Interviewer: What is the target?

Designer: It is a DUF2914 domain-containing protein from Desulfobacterales, possibly a single domain of it. The site spans strands and neighboring loops, mixing aromatic rings, prolines and polar groups. The binder is a nanobody.

Interviewer: Here is the target sequence: MIVICALLCTGLLFIDPYKGNAQPPDVVLSHAVICESIQSYQPVNPAVVFSMARGEVFCFSHFDPVRIKTPIFHKWYKQDKLIFTMRLVLTPPNWSSFSRIQLRDADKGPWRVEIQDVDGNRLKTLRFSITD

And the starting nanobody: EVQLVESGGGLVQPGGSLRLSCAASGRTFGIEAVGWFRQAPGKGRELVASISWGSGSTYYPDSVEGRFTISRDNAKRMVYLQMNSLRAEDTAVYYCAARILSPDGGQEWYWGQGTQVTVSS

Modelled complex:
Amino acid sequence: MIVICALLCTGLLFIDPYKGNAQPPDVVLSHAVICESIQSYQPVNPAVVFSMARGEVFCFSHFDPVRIKTPIFHKWYKQDKLIFTMRLVLTPPNWSSFSRIQLRDADKGPWRVEIQDVDGNRLKTLRFSITD
Amino acid sequence: EVQLVESGGGLVQPGGSLRLSCAASGRTFGIEAVGWFRQAPGKGRELVASISWGSGSTYYPDSVEGRFTISRDNAKRMVYLQMNSLRAEDTAVYYCAARILSPDGGQEWYWGQGTQVTVSS
Repeated sequence: MIVICALLCTGLLFIDPYKGNAQPPDVVLSHAVICESIQSYQPVNPAVVFSMARGEVFCFSHFDPVRIKTPIFHKWYKQDKLIFTMRLVLTPPNWSSFSRIQLRDADKGPWRVEIQDVDGNRLKTLRFSITD
Repeated sequence: EVQLVESGGGLVQPGGSLRLSCAASGRTFGIEAVGWFRQAPGKGRELVASISWGSGSTYYPDSVEGRFTISRDNAKRMVYLQMNSLRAEDTAVYYCAARILSPDGGQEWYWGQGTQVTVSS
């Protein structure tokens, strides 16, 4: 399992948007996708439609910077109903993590994952669907 | 696997400066962060600086308050620790470590062998 490549490739010259007199955000989401698998801790085959035959689907997120140790949450919704919440603790200076679901016959249809900070602010919504 | 080789340790007088270097080789593509840790006699290892491999964002504990600066040169696969205004309590073995996501979904630190820093008159 290896650290997410996308952050390492896209992190050049990232400027904290809170630069100046204001307090910078404690965590900054830099990359997030729904994908078919995690190999070497990197998302593989990001997509928005997935076959149920694959058996599982992953949500990957990378935060950079992470200024304090703090949790974030992956909230999985099936047809607008919350099914599962995964609490993921981030540690400075950056952090990658993922959550996943096992797919069952009843899981076809529209899904989303909301990535939320500790205060409940929605940082990203990732929509996808499960098909045959 | 990542391999880390430290250099630059030695004896220095109080108030002096020293620059440690860490060369990373092998599987460096998956590194998320590099850190410098130290271990004084009779104490556990403590982080003294870390840097995001991607963005270059840094983190320092209060104990090194503006005296230590971590930097990286990703093209050379090098990480540095500039230590200024050194004090006797900075005497320790200093370790370079890379944080890489493990195959089981956790996070692992891969350690160098360490380099001795001694601050004394």

What kind of evidence do we have?

Designer: Every structure and binding outcome here is a computed estimate, and none has been measured. Numbering runs sequentially along each chain, without an antibody scheme. Each variant edits the baseline, meaning the best nanobody so far, and is compared with it.

Interviewer: Take Y59R/D104Y. In CDR2, Y59 rests on target P92, while D104 in CDR3 has no stable partner. Does this variant bind less or more avidly than the baseline?

Designer: Far less avidly, by prediction, and no reliable binding pose emerges. Losing an aromatic ring against proline may hurt, but the two edits cannot be separated.

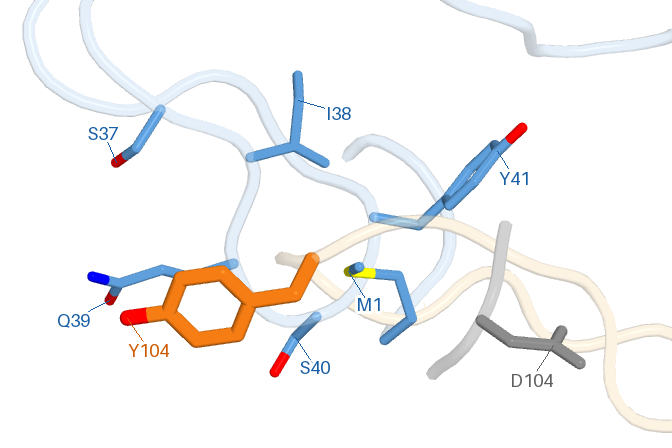
D104Y overlaid on the baseline pose near target I38, S40 and Y41, with the old side chain gray, the new one orange and target residues blue. Dashes in these pictures mark polar contacts in a single prediction; the text counts only contacts that most of the models share.

Interviewer: In CDR3, L101 lies against target Y41 and S96, and S102 grazes that tyrosine. Will L101A/S102T let the binder engage more strongly?

Designer: No, less strongly, as modelled. A101 keeps target Y41 but loses S96, and T102 skims target S40 and Y41. The binder shifts, bringing its Q107 against Y41. Alanine probably leaves empty some space that leucine fills.

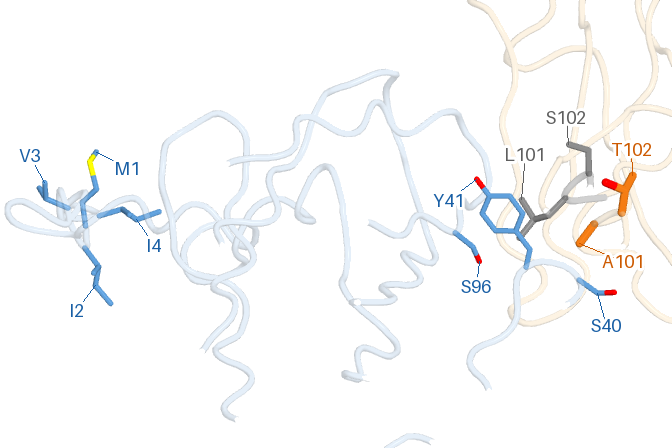
L101A/S102T with target S40, Y41 and S96.

Interviewer: E32 in CDR1 hydrogen-bonds to target H62, N94 and S96. R99 in CDR3 bonds to target N94 and leans on W95. How would E32Q/R99K change the interaction?

Designer: It is predicted to weaken it greatly, leaving no dependable pose. Both edits look conservative, but glutamine swaps an acceptor for a donor, and lysine lacks arginine's flat, multiply bonding tip. Either could disrupt the network.

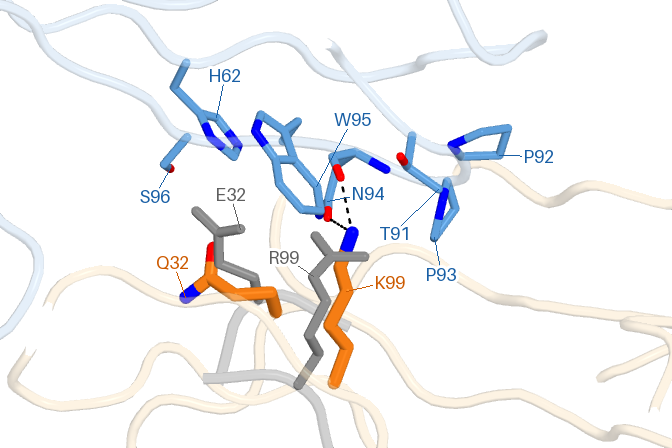
E32Q/R99K with target H62, N94, W95 and S96.

Interviewer: S52 in CDR2 hydrogen-bonds to target D64 and N94 and sits against P93, while binder S102 brushes target Y41. Does S52N/S102T improve recognition?

Designer: No, predicted recognition worsens sharply, and the binder cannot be placed with confidence. Asparagine may be too large for serine's niche. The earlier variant with S102T keeps a pose, which casts suspicion on S52N without isolating it.

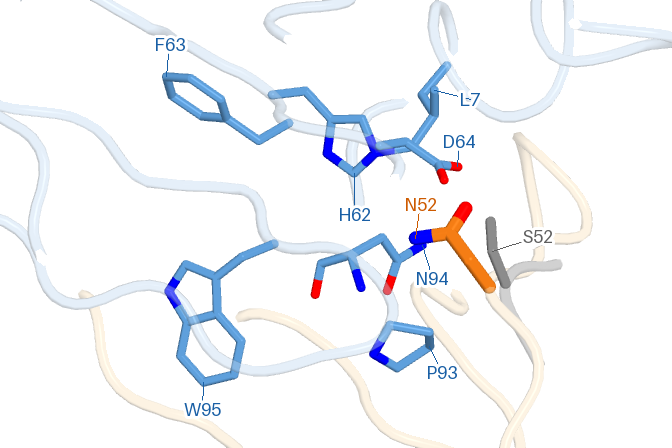
S52N overlaid on the baseline pose, with target D64, P93 and N94.

Interviewer: R27 in CDR1 has no lasting contact, and I51 in CDR2 only just reaches target P93. Is R27L/I51T less or more avid?

Designer: Less avid, in the prediction. L27 still has no partner, T51 still grazes P93, and the pose moves so that binder Q107 meets target Y41. These contacts don't explain the decline.

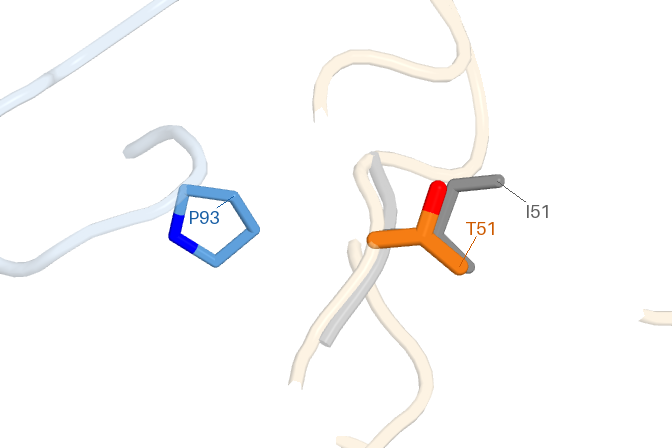
I51T with target P93.

Interviewer: I31 in CDR1 makes no consistent contact, and S102 lightly touches target Y41. Will I31T/S102P give stronger engagement?

Designer: No, weaker engagement is expected. The pose shifts, T31 remains unengaged, and P102 skims target S40. Proline may restrict CDR3 unfavorably, though the CDR1 edit could also matter.

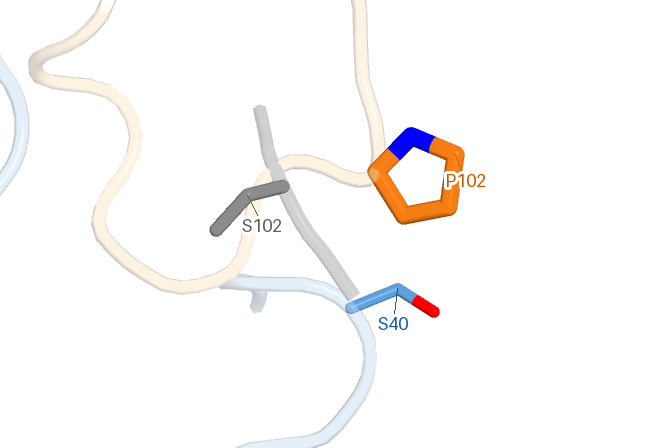
S102P near target S40, with the old binder overlaid on the new pose.

Interviewer: In CDR3, Q107 lies on target W95 and bonds to the S96 backbone, while binder W109 has no regular partner. What would Q107H/W109Y do to the interaction?

Designer: It would strengthen it, by prediction, and this becomes the baseline. H107 keeps both contacts, and Y109 stays unengaged. As the pose adjusts, binder S57 bonds to target D64, and binder Y59 reaches target P93. Histidine plausibly suits this spot by offering tryptophan a ring while still hydrogen-bonding, although W109Y may contribute.

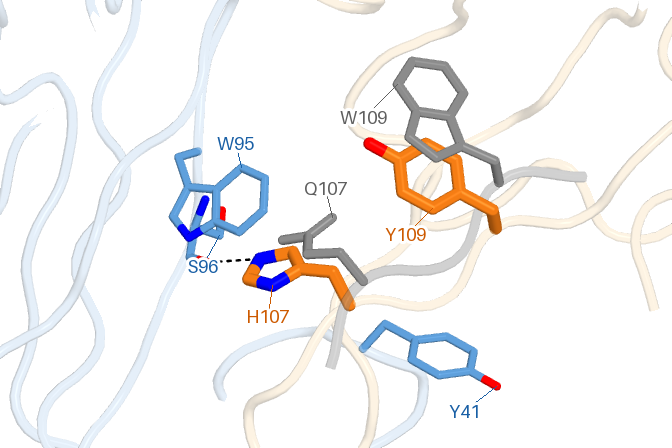
Q107H/W109Y with target Y41, W95 and S96.

Interviewer: Binder R99 holds target N94 and W95, and binder L101 now nestles among target Y41, F60, S96 and F98. Does R99E/L101F confer better recognition?

Designer: No, computed recognition is much worse, with no credible pose. Glutamate reverses the charge and removes arginine's donors, while phenylalanine may crowd the aromatic patch.

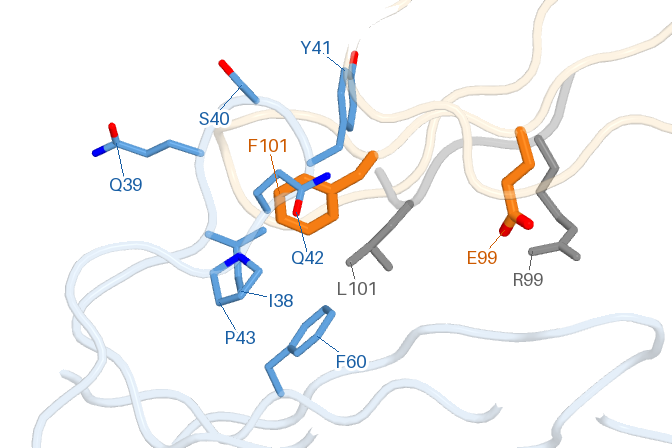
R99E/L101F overlaid on the baseline pose, with target I38, Y41 and F60.

Interviewer: S50 in CDR2 sits against target P93, and E108 in CDR3 grazes target Y41. Does S50W/E108L bind less or more avidly?

Designer: Much less avidly, as modelled, and its placement is uncertain. Tryptophan probably needs more room than P93 leaves, though removing the glutamate could add to the cost.

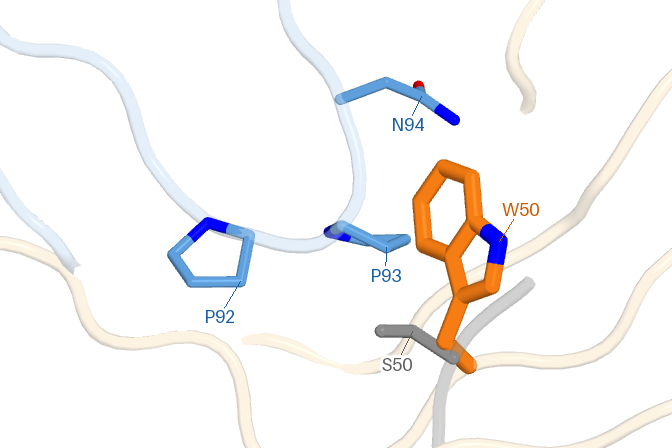
S50W with target P92, P93 and N94.

Interviewer: G30 in CDR1 lacks a steady partner, and S57 in CDR2 bonds to target D64. Will G30Y/S57H make the binder hold more strongly?

Designer: No, about as strongly, by prediction, so the baseline stays. Y30 settles against target S40 and Y41, while H57 trades the D64 bond for contact with target P65. A gain may offset a loss, or neither may matter much.

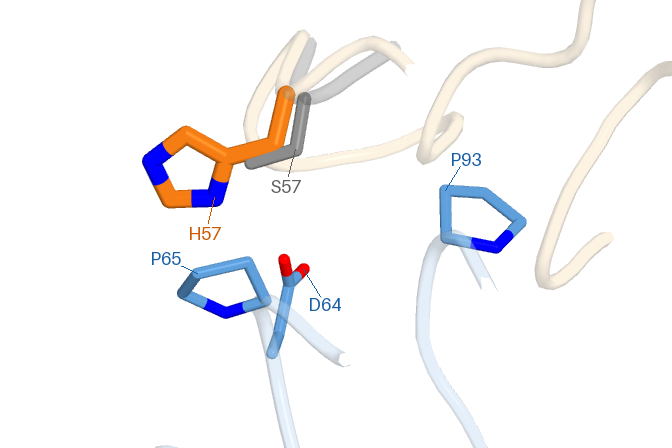
S57H with target D64, P65 and P93.

Interviewer: A33 in CDR1 touches target P93, and I100 in CDR3 rests on target Y41. How would A33S/I100R affect the interaction?

Designer: It is expected to strengthen it, and both edits carry forward. Each new residue keeps the same partner. Binder S55 gains a backbone hydrogen bond to target D64, while binder S57 loses its D64 bond and Y59 leaves target P93. Arginine can lie favorably against a tyrosine ring, but the contacts don't establish which edit helps.

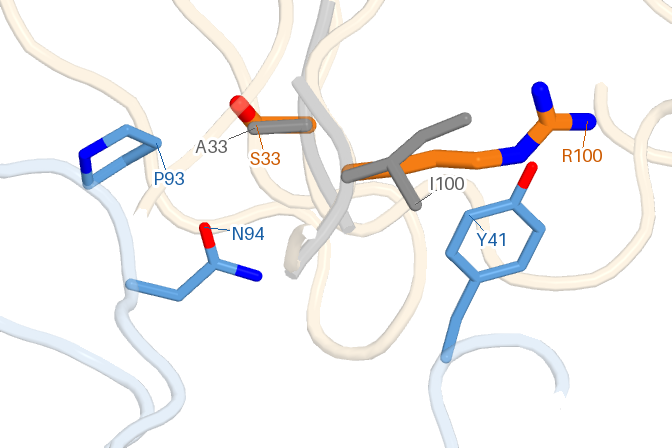
A33S/I100R with target Y41, P93 and N94.

Interviewer: G54 in CDR2 skims target D64, and binder S102 now skims target F98. Is recognition improved by G54R/S102G?

Designer: Yes, predicted recognition improves, making this the baseline. R54 finds no stable partner, and G102 still grazes F98. Binder S57 regains target D64, binder Y59 regains target P93, and binder S55 gives up its backbone bond. The benefit may be indirect, perhaps through loop shape, since the edited residues' own contacts don't explain it.

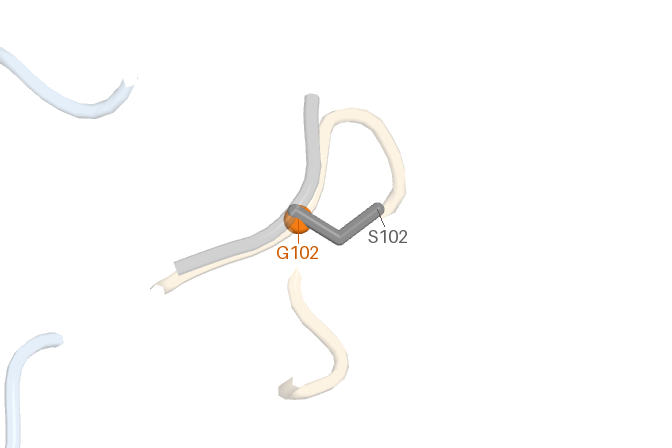
S102G, with no target residue close enough to draw.

Interviewer: Binder S33 contacts target P93, and binder L101 lies against target F60, S96 and F98. Is S33A/L101P less or more avid than the baseline?

Designer: Far less avid, as computed. A33 keeps P93, but P101 leaves those three partners for target Y41. Binder F29, E32 and S57 also lose packing against target Q42, S96 and P65, respectively. Earlier baselines tolerate A33, so proline's short reach and constrained backbone are the likelier cause.

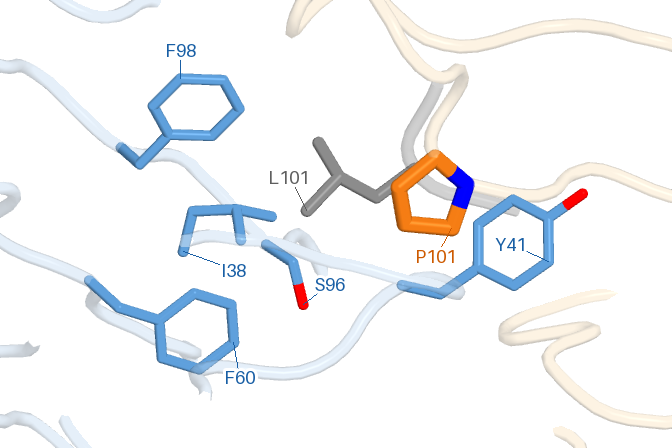
L101P with target Y41, F60, S96 and F98.

Interviewer: Binder E32 bonds to target N94 and S96, and binder G102 brushes target F98. Will E32Y/G102Q engage the target more strongly?

Designer: No, far less strongly in the prediction, with no trustworthy pose. A bulky tyrosine probably cannot reproduce glutamate's bonds to both the side chain and backbone of S96. Losing glycine's flexibility may also count.

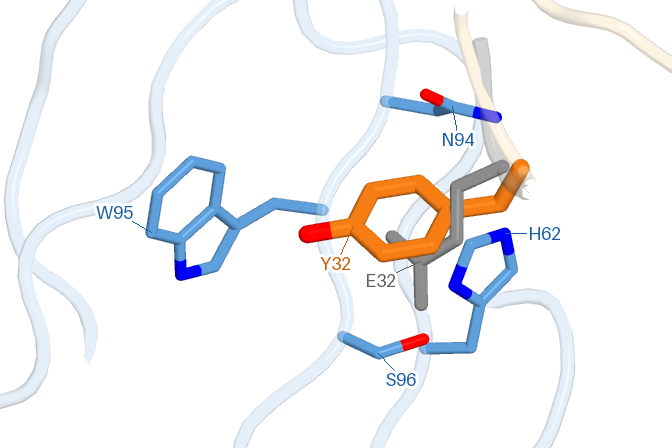
E32Y with target H62, N94, W95 and S96.

Interviewer: Binder R100 leans on target Y41, while binder H107 both packs and hydrogen-bonds with target W95 and S96. How would R100I/H107N alter the interaction?

Designer: It would weaken it severely, as modelled. I100 has no stable contact, and N107 retains only packing against W95. Binder L101 exchanges target F98 for Y41, and binder F29 loses target Q42. Asparagine may be too short to make histidine's bonds, with the reversion at 100 possibly adding harm.

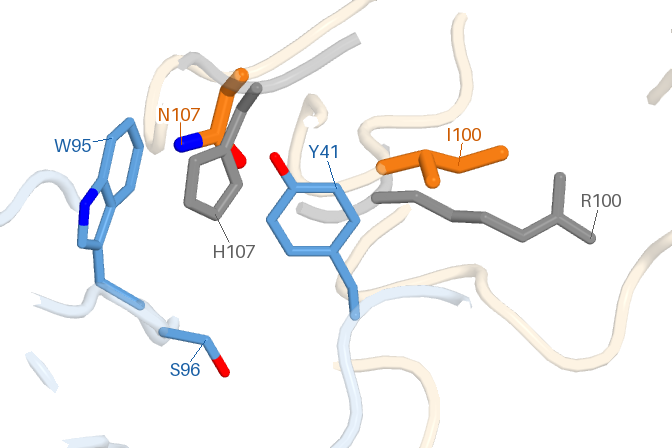
R100I/H107N with target Y41, W95 and S96.

Interviewer: Binder S57 bonds to target D64 and touches P65, and Y110 in CDR3 grazes target Y41. Does S57L/Y110F improve recognition?

Designer: No, recognition is predicted to worsen. L57 keeps only P65, F110 has no steady partner, and binder S52 loses packing against target N94. The missing serine hydroxyl may contribute, but other variants lose that D64 bond without a net penalty, so it is unlikely to be the whole reason.

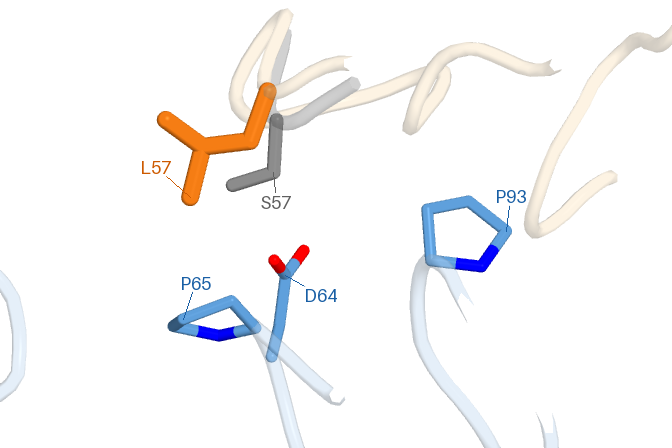
S57L with target D64, P65 and P93.

Interviewer: R100F/H107M replaces the arginine on target Y41 and the histidine bonded to target W95 and S96. Less or more avid?

Designer: Less avid, by prediction. F100 and M107 preserve the packing, but histidine's hydrogen bonds disappear. That suggests nonpolar contact alone is an incomplete substitute at 107, though losing arginine's charge could matter too.

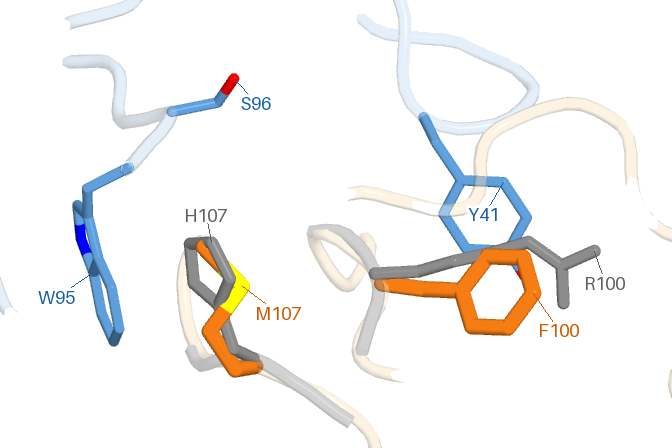
R100F/H107M with target Y41, W95 and S96.

Interviewer: Binder S50 rests on target P93, and P103 in CDR3 just reaches target F98. Will S50Y/P103I strengthen engagement?

Designer: No, computed engagement is much weaker. Both new residues keep those contacts, binder F29 gains target S40, and binder R100 bonds to target Y41. However, binder S57 leaves target P65, and binder H107 loses its bond to target W95 and its packing on S96. As with tryptophan, bulk at 50 may disturb the fit, though losing a CDR3 proline could too.

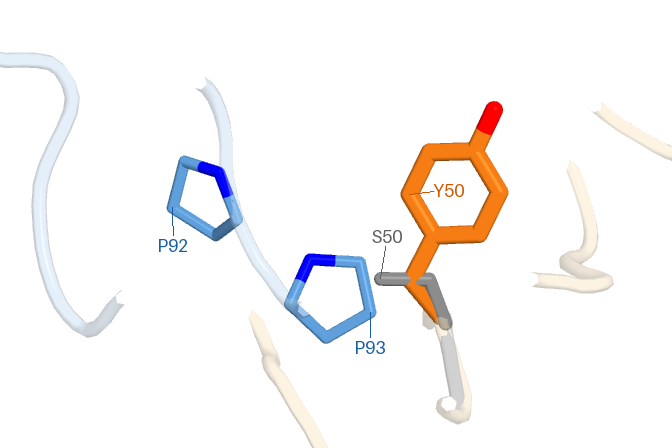
S50Y with target P92 and P93.

Interviewer: Which design comes out best overall?

Designer: The one carrying A33S/G54R/I100R/S102G/Q107H/W109Y. It is predicted to bind far better than the start, with a confidently modelled interface. Its sequence is: EVQLVESGGGLVQPGGSLRLSCAASGRTFGIESVGWFRQAPGKGRELVASISWRSGSTYYPDSVEGRFTISRDNAKRMVYLQMNSLRAEDTAVYYCAARRLGPDGGHEYYWGQGTQVTVSS

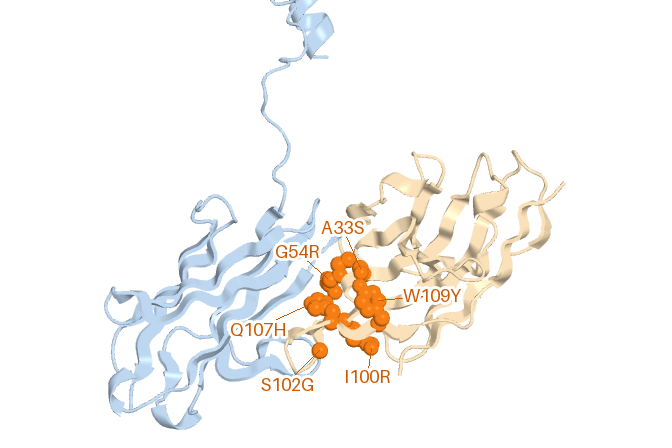
The whole final complex, with the target pale blue, the binder pale orange and side chains that differ from the start as orange spheres.

Interviewer: What does this target want from a binder?

Designer: The predictions favor a hydrogen-bonding core around target N94, W95 and S96, supplied by the binder's glutamate at 32, arginine at 99 and histidine at 107. Beside it, they favor leucine at 101 against target F60 and F98, and arginine at 100 on target Y41. Binder R27 also bonds to that tyrosine, and binder F29 covers target Q42.

Elsewhere they favor mostly small side chains: serines at 33 and 50 against target P93, and serines at 52, 55 and 57 bonding to target D64, with the binder's Y59 ring over target P92 and P93.

They argue against large aromatics at 50, enlarging 52, replacing E32 or R99, putting alanine or proline at 101, and giving up hydrogen bonds at 107. Because the edits come in pairs, each of these single-position preferences remains an inference.